# Nanobody design against a Bacteroidales RNA polymerase sigma factor

Target, an RNA polymerase sigma factor from Bacteroidales (possibly a single domain): MKDKNLANHDALLAAKCTKGDNRTREQLYKDYAARVYMLCMRYTGDSALAEDLMQDCFIRIFDNIRKYDSNKASLKTWISRITVNLLIDHLRRNKKFTFLSIDEQRLDIVEPEYNSLIHVPQDVILKMIADLPDTKRTVFNLYCLENYTHKEIAELLGIKEKTSSSILYKARVILADRVNAYIKEKGL

Starting nanobody, numbered sequentially along the chain: QVQLVESGGRLVQTGGSLRLSCAASGDRFFFAALGWFRQAPGKEREFVAAISILFGGTYYADSVAGRFTISRDNAKNTVALQMNSLKPEDTAIYYCAAIFWFPWGQLSAYWGQGTQVTVSS

This is the structural model for those sequences.
């Protein structure tokens, strides 16, 4: 797919949404609702909350669509960024992020064996991620699944890059321990 | 759709170095790992290196351990393979590979189109 054609299509959709065209707004919702919902689910782990936040996300998207610049990002990328920012705002308003000092005692990440890991069902892994403490879950999602850099996470969360790196490390220790326990329990 | 685009393959001399890069994307997929496989003429495709998305660990085939380094660049959304001390035996088509779950839970693997690496005397 050529970037020029996608950029033109995205720009046209955004322009029509800016003018308040209800048919185009409905189409944009239909095109992106599944993505926005899945992002909300990944960060909250709660379907009812995710549905509520998805509604809030689309309100924010339509309130800000006139600011969309197709030369800077695809509409898909822009919508994802709006969604993530809303999720972070929600977590701040409803829970204070707990940012611990770097732990002087370090636990090692005991990586699951690849041949065992491929037998762990996706829903089990996703539940283990959803059950991470909020701060660790948030940094894990941003870094591993959304490809944010530690610099970007630091700016987004108001923390240092080293703190973001430390939180990720601690999240991975927990996840590895849980995955390895599951593998042992199931004889994988 | 998963998209894997390799680059950087070329002709190099024995003992030389080369860096391969792979742009990996898939907005509806949950990636477990990204990596590299290679296929020499008349041989089966073999594992070279992988990096765990979930845990951050790196894994290498015995034949390349100590010579190759895999890394991920989140800023560029790429996976790179730094290949040092190249040998004629490293001559192959190198494929970027992704291990991922579909949204419905099935684990799958996908390969890019490949980039040719040729190591001459």
């Amino acid at each position: 797919m050529k970037d020029k054609n996608l950029a033109n299509h995205d720009a046209l959709l955004a322009a029509k949404c800016t003018k308040g065209d209800n048919r185009t707004r409905e189409q944009l919702y239909k095109d992106y609702a599944a993505r926005v919902y899945m992002l909300c689910m990944r960060y909250t782990g709660d379907s009812a909350l995710a549905e509520d936040l998805m509604q809030d996300c689309f309100i924010r998207i339509f309130d800000n669509i006139r600011k969309y610049d197709s030369n800077k990002a695809s509409l898909k990328t822009w919508i994802s960024r709006i969604t993530v920012n809303l999720l972070i705002d929600h977590l701040r308003r409803n829970k204070k992020f707990t940012f611990l000092s770097i732990d002087e005692q370090r636990l090692d990440i005991v990586e699951p064996e690849y041949n065992s890991l491929i037998h762990v069902p996706q829903d089990v892994i996703l539940k283990m991620i959803a059950d991470l403490p909020d701060t660790k879950r948030t940094v894990f999602n941003l870094y591993c699944l959304e490809n944010y850099t530690h610099k970007e996470i630091a700016e987004l969360l108001g923390i240092k890059e080293k703190t973001s790196s430390s939180i990720l490390y601690k999240a991975r220790v927990i996840l590895a321990d849980r995955v390895n326990a599951y593998i042992k329990e199931k004889g994988l | 759709q998963v998209q894997l685009v390799e680059s950087g393959g070329r002709l190099v001399q024995t003992g030389g170095s080369l860096r391969l890069s792979c742009a990996a994307s898939g907005d509806r997929f949950f990636f477990a790992a990204l990596g590299w496989f290679r296929q020499a003429p008349g041989k089966e495709r073999e594992f070279v290196a992988a990096i765990s998305i979930l845990f951050g660990g790196t894994y290498y085939a015995d034949s390349v351990a100590g010579r190759f380094t895999i890394s991920r660049d989140n800023a560029k959304n790429t996976v790179a393979l730094q290949m040092n001390s190249l040998k004629p035996e490293d001559t192959a088509i190198y494929y970027c590979a992704a291990i991922f779950w579909f949204p419905w839970g099935q684990l799958s693997a996908y390969w890019g189109q490949g980039t040719q690496v040729t190591v001459s005397s």

All structures and binding changes described here came from computational prediction, and none was measured.

## Round 1: G57A

The CDR2 mutation G57A lowered predicted affinity. The backbone of G57 had hydrogen-bonded to target E111, whereas the alanine variant could not be placed on the target with confidence. An added methyl group may have disturbed this particular loop arrangement. The starting design remained the parent sequence.

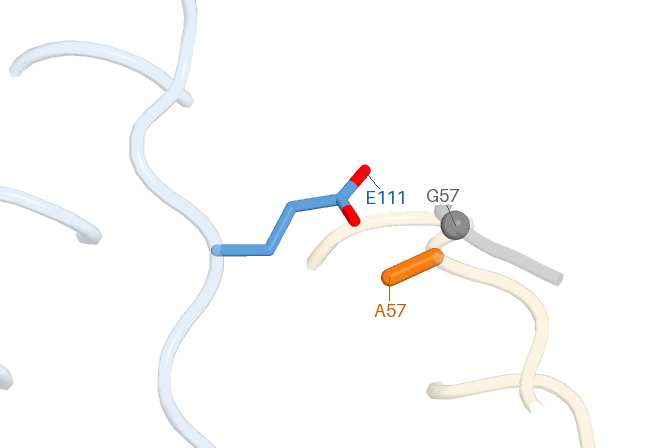
G57A beside target E111, with the old side chain in gray, the new one in orange and target residues in blue. Only one of the repeated predictions is pictured each time, with dashes for its possible hydrogen bonds; the discussion ignores those that don't recur across predictions.

## Round 2: F55M

With F55M, also in CDR2, computed binding fell sharply, and the mutation was discarded. The phenylalanine had rested against target E111, P112, L117, L175, A176 and V179, a largely nonpolar patch. Methionine gave no reliable model of the complex. Since it too is hydrophobic, side-chain shape probably mattered here as well.

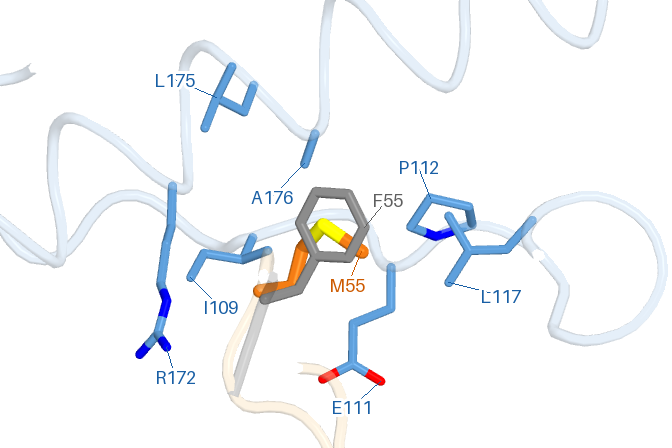
F55M among target residues including P112, L117, L175 and A176.

## Round 3: L54F+G56K

The CDR2 pair L54F+G56K came out far behind in the prediction and was dropped. L54 had packed against target F140 and hydrogen-bonded through its backbone to target R172, while G56 only grazed target E111 and R172. The variant's binding geometry was uncertain. Either the larger ring or a positive charge near R172 could have been responsible.

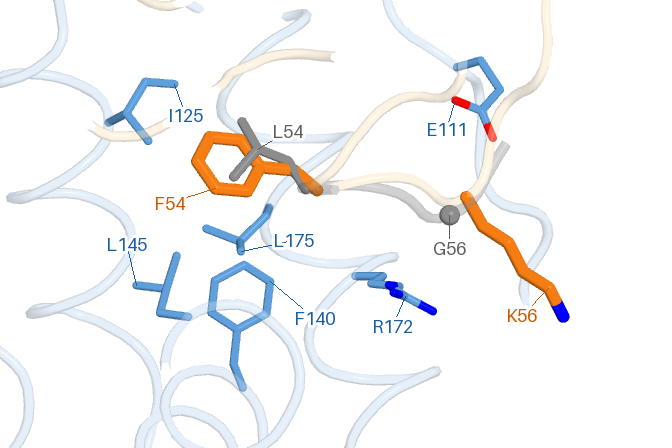
L54F+G56K with target E111, F140 and R172.

## Round 4: W104S

W104S in CDR3 was predicted to bind more tightly and became the parent sequence. Neither tryptophan nor serine made a lasting contact with the target, so local contacts did not explain the gain. In the nanobody framework, however, R72 now packed against target C144 and hydrogen-bonded to its backbone, and N74 reached target T149. Removing the bulky ring may have let the nanobody settle differently.

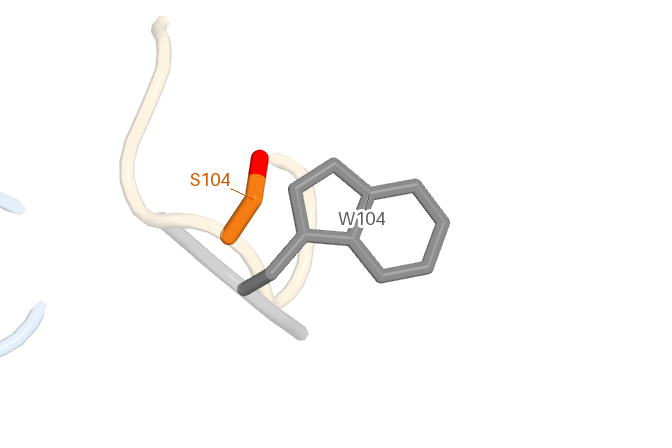
W104S, with no target residue near enough to be drawn.

## Round 5: L54F+G57S

Combining L54F+G57S in CDR2 made predicted affinity much lower, and neither mutation was kept. F54 retained the contacts with target F140 and R172 and added I125 and I129, while S57 touched and hydrogen-bonded to target E111. Nanobody W101 also gained contacts, but the framework lost its packing against target C144 and T149. Extra contacts around the loops may have come at the expense of the overall fit, though neither mutation could be blamed individually.

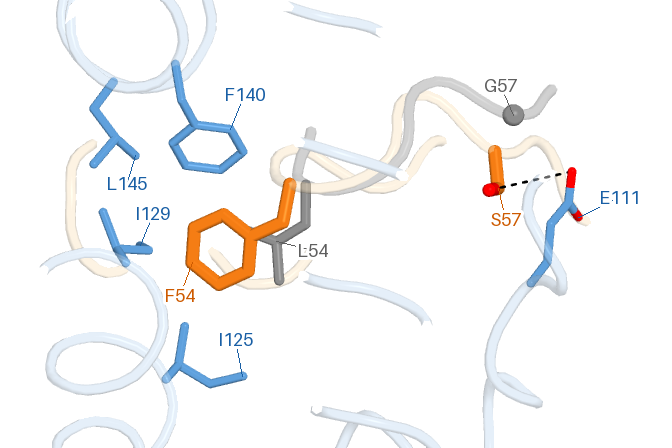
L54F+G57S with target E111, I125, I129 and F140.

## Round 6: I53E

The CDR2 mutation I53E was predicted to be damaging and was rejected. Glutamate kept the backbone hydrogen bond to target R172 but lost the isoleucine's packing against target C144. Nanobody R72 also lost both of its contacts with that cysteine. A charged group was probably a poor substitute at this small nonpolar contact.

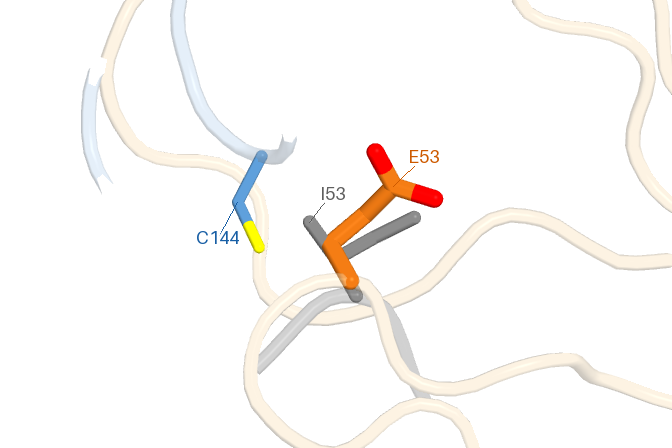
I53E next to target C144.

## Round 7: G56R

G56R in CDR2 was predicted to bind far more weakly, leaving the parent sequence unchanged. Glycine had only brushed target E111 and R172, and with arginine no dependable arrangement of the complex emerged. In this version of the loop, a long, positive side chain may have been hard to accommodate beside R172.

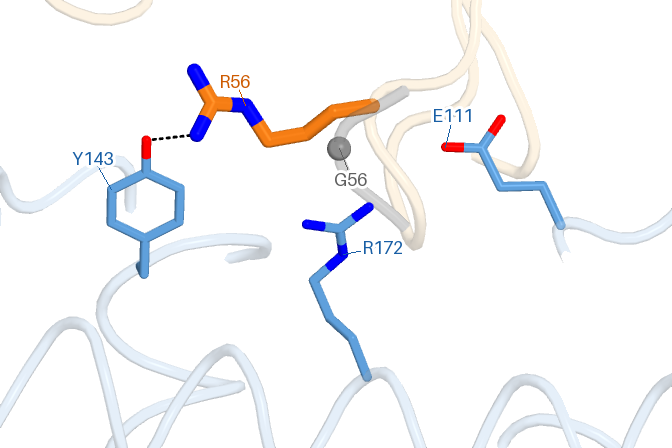
G56R with target E111, Y143 and R172.

## Round 8: I51L+F55V

Computed binding went down with I51L+F55V, and this CDR2 pair was set aside. Position 51 had no persistent target contact with either residue. Valine at 55 kept only target P112 and A176 of the phenylalanine's partners, and nanobody G57 and Y59 lost their hydrogen bonds to target E111. New packing against target Y114 and I125 did not compensate. Valine was plausibly too short for the patch, although an indirect effect of I51L remained possible.

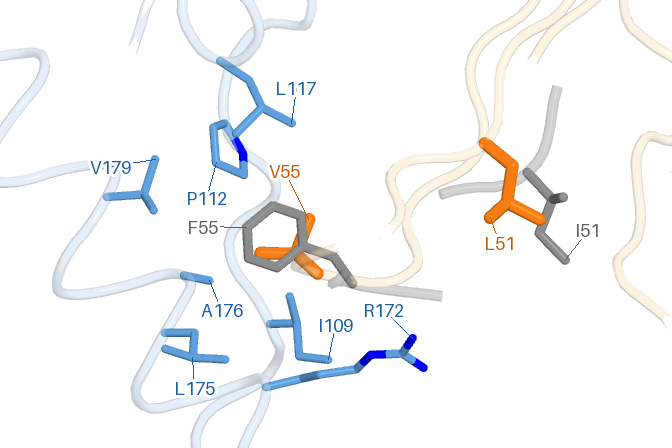
I51L+F55V with target residues including P112, L117, L175 and A176.

## Round 9: W101S

W101S in CDR3 came out ahead in the prediction and joined W104S in the parent sequence. Tryptophan had packed against target Q122 and I125 and hydrogen-bonded to the backbone of V120. Serine instead touched target H119, hydrogen-bonded to its backbone, and formed a backbone-to-backbone bond with Q122.

The smaller residue apparently let the loop lie closely along the target chain. Nanobody F47 and A50 gained packing against target Y114, and L54 against target I125, while I53 and G57 lost their backbone hydrogen bonds.

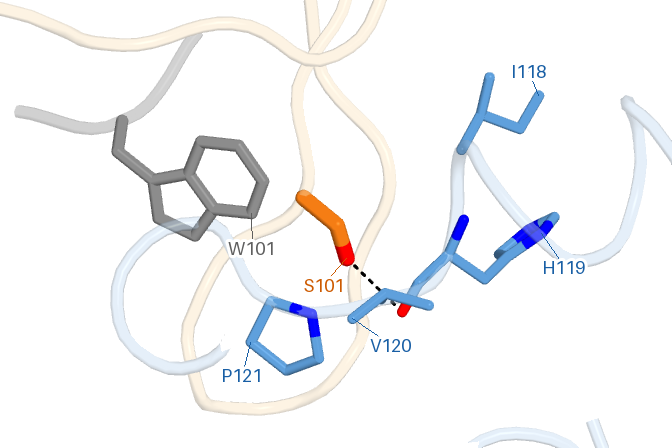
W101S with target I118, H119, V120 and P121, the old nanobody overlaid on the new pose.

## Round 10: A32F

Predicted affinity was lower for the CDR1 mutation A32F, which was not retained. Alanine had touched only target I118, whereas phenylalanine also reached L117, Q122 and I125. In CDR3, however, I99 lost its packing against target I118, and S101 against target H119. The ring may have gained its own contacts by crowding out those of the neighboring loop.

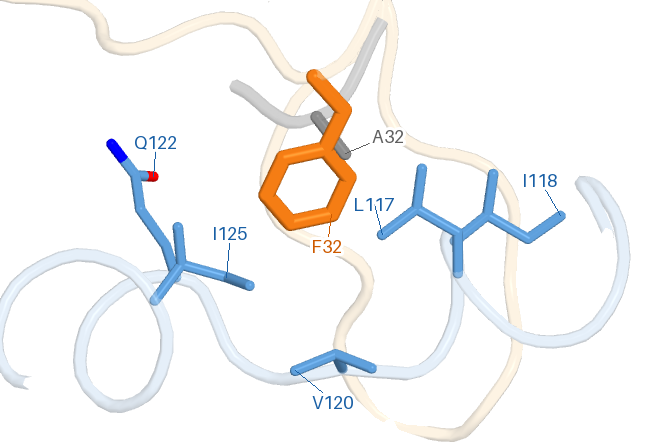
A32F with target L117, I118, Q122 and I125.

## Round 11: G56R+G57A

Together, G56R+G57A were predicted to be tolerated, with no clear gain, so the parent sequence stood. R56 packed against and hydrogen-bonded to target Y143, despite lying near the like-charged target R172, and A57 touched target E111. Nanobody Y59 traded its hydrogen bond with E111 for one to the backbone of target P112.

Each mutation had lowered predicted affinity on its own in an earlier parent. The difference could have reflected their pairing or the intervening CDR3 changes, after which G57 no longer had a bond to E111 to lose.

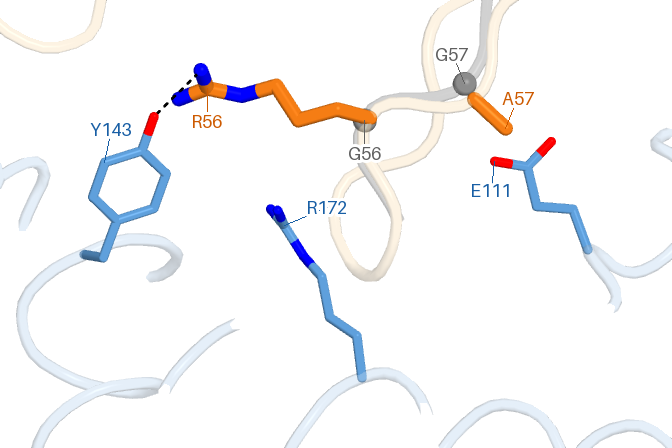
G56R+G57A with target E111, Y143 and R172.

## Round 12: L54I

L54I left computed binding essentially unchanged and was not adopted. Isoleucine preserved this CDR2 position's packing against target I125 and F140 and its backbone bond to R172, and additionally touched L175. The hydrophobic site seemed to accept either of these equally sized side chains.

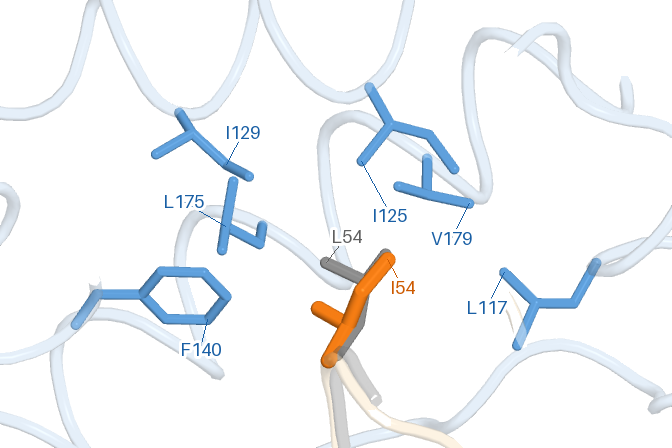
L54I among target residues including I125, F140 and L175.

## Round 13: Y59W

The CDR2 mutation Y59W came out level in the prediction, so tyrosine stayed. Tryptophan still lay against target Y114 but lacked the tyrosine's hydrogen bond to target E111. Nanobody G57 regained its backbone bond to E111, and R72 and I99 added packing, which may have offset the loss.

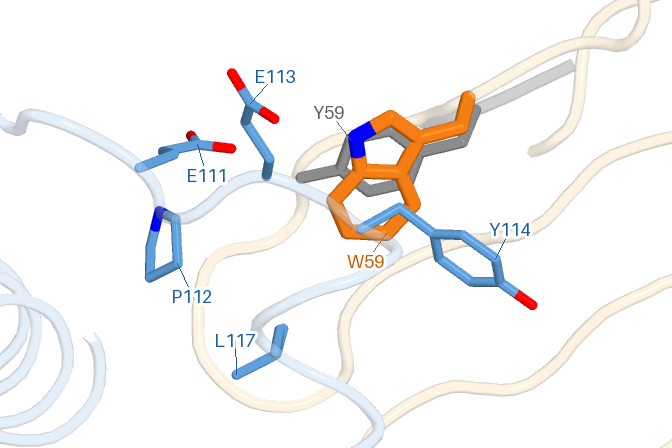
Y59W with target residues including E111, P112 and Y114.

## Round 14: F55L+P103S

F55L+P103S was predicted to be advantageous, and both mutations entered the parent sequence. In CDR2, leucine kept the packing against target E111, P112, L175 and A176 while giving up L117 and R172. In CDR3, position 103 stayed at the fringe of target P121 and D123.

Nanobody F30 and L54 now reached target I129, and I53 recovered its backbone bond to target R172, although nanobody D27 lost a salt bridge with target R35. Leucine may have seated CDR2 better, or removing proline may have relaxed CDR3; the two effects could not be separated.

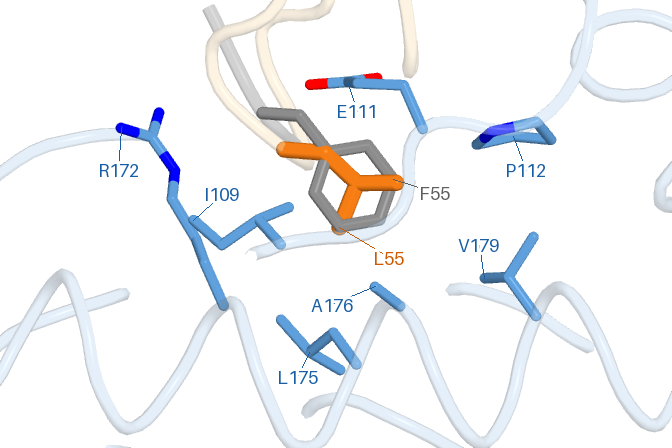
F55L with target residues including E111, P112, L175 and A176.

## Round 15: G56Y

G56Y was predicted to bind more weakly and was discarded. Where glycine had made little contact, tyrosine packed against target Y143, C144 and R172. Nanobody I53 and L54 both lost their backbone hydrogen bonds to R172, with only one new bond forming, from L55. The ring probably shifted the way CDR2 held this arginine.

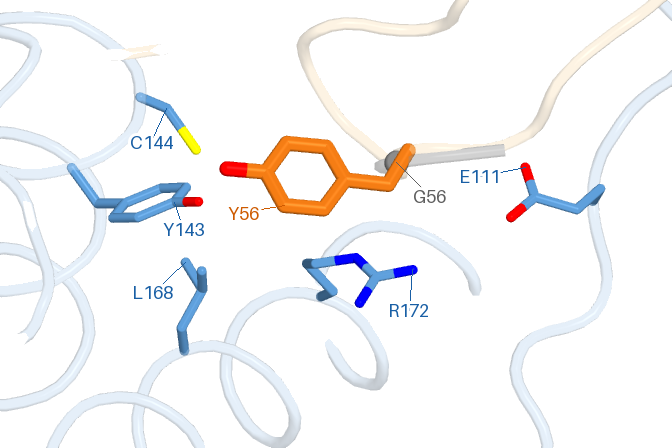
G56Y with target residues including Y143, C144 and R172.

## Round 16: F30Q+S101L

F30Q+S101L caused a large drop in predicted affinity and was rejected. In CDR1, F30 had packed against target I125, L126, I129, F140 and L145, with a backbone bond to Q122; glutamine merely skimmed Q122. In CDR3, leucine packed against target I118, V120 and P121 and kept the backbone pairing with Q122, but lost the serine's hydrogen bonds to I118 and H119. Both the vacated hydrophobic site and the missing bonds could have contributed.

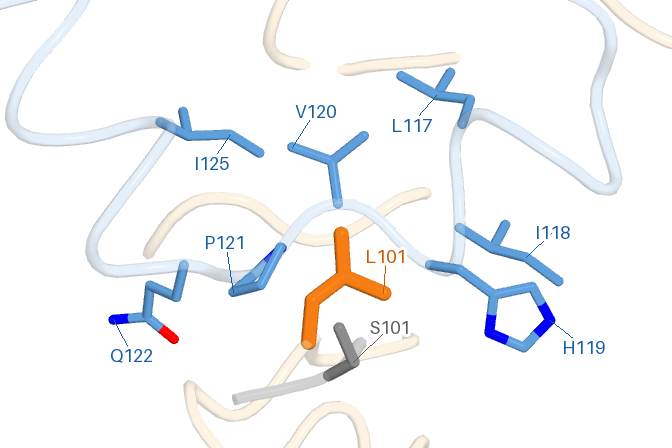
S101L with target residues including I118, H119, P121 and Q122.

## What the predictions favor

The best design carried F55L+W101S+P103S+W104S. It came out far ahead of the starting nanobody in the prediction, with a confidently modelled interface.

Its sequence was: QVQLVESGGRLVQTGGSLRLSCAASGDRFFFAALGWFRQAPGKEREFVAAISILLGGTYYADSVAGRFTISRDNAKNTVALQMNSLKPEDTAIYYCAAIFSFSSGQLSAYWGQGTQVTVSS

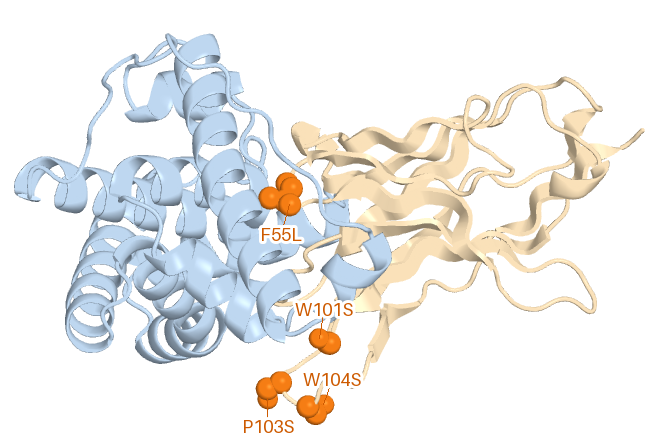
The final complex, with the target in pale blue, the nanobody in pale orange and side chains that differ from the start as orange spheres.

The predictions favored hydrophobic side chains on the target's nonpolar surfaces. Nanobody F30 and a leucine or isoleucine at 54 covered the region around target I125, I129 and F140. Position 55, facing target P112, L175 and A176, fared best as leucine (tested with P103S) or phenylalanine, and an aromatic residue at 59 suited target Y114.

Hydrogen bonds surrounded this core. The backbone of nanobody I53 and L54 held target R172, a small polar residue at 101 paired with the target backbone between I118 and Q122, and framework R72, N74 and N77, which were never varied, engaged the target around N147. Serine was also preferred to tryptophan at 104, away from direct contact.

Changes to avoid were glutamate at 53, bulk at 32, methionine at 55 and, on the evidence of paired mutations only, phenylalanine at 54, valine at 55, glutamine at 30 and leucine at 101. Glycine remained the safest choice at 56 and 57, where replacements were at best neutral. Larger side chains often added contacts without raising predicted affinity, so the better guide was whether a residue fitted while leaving its neighbors' contacts intact.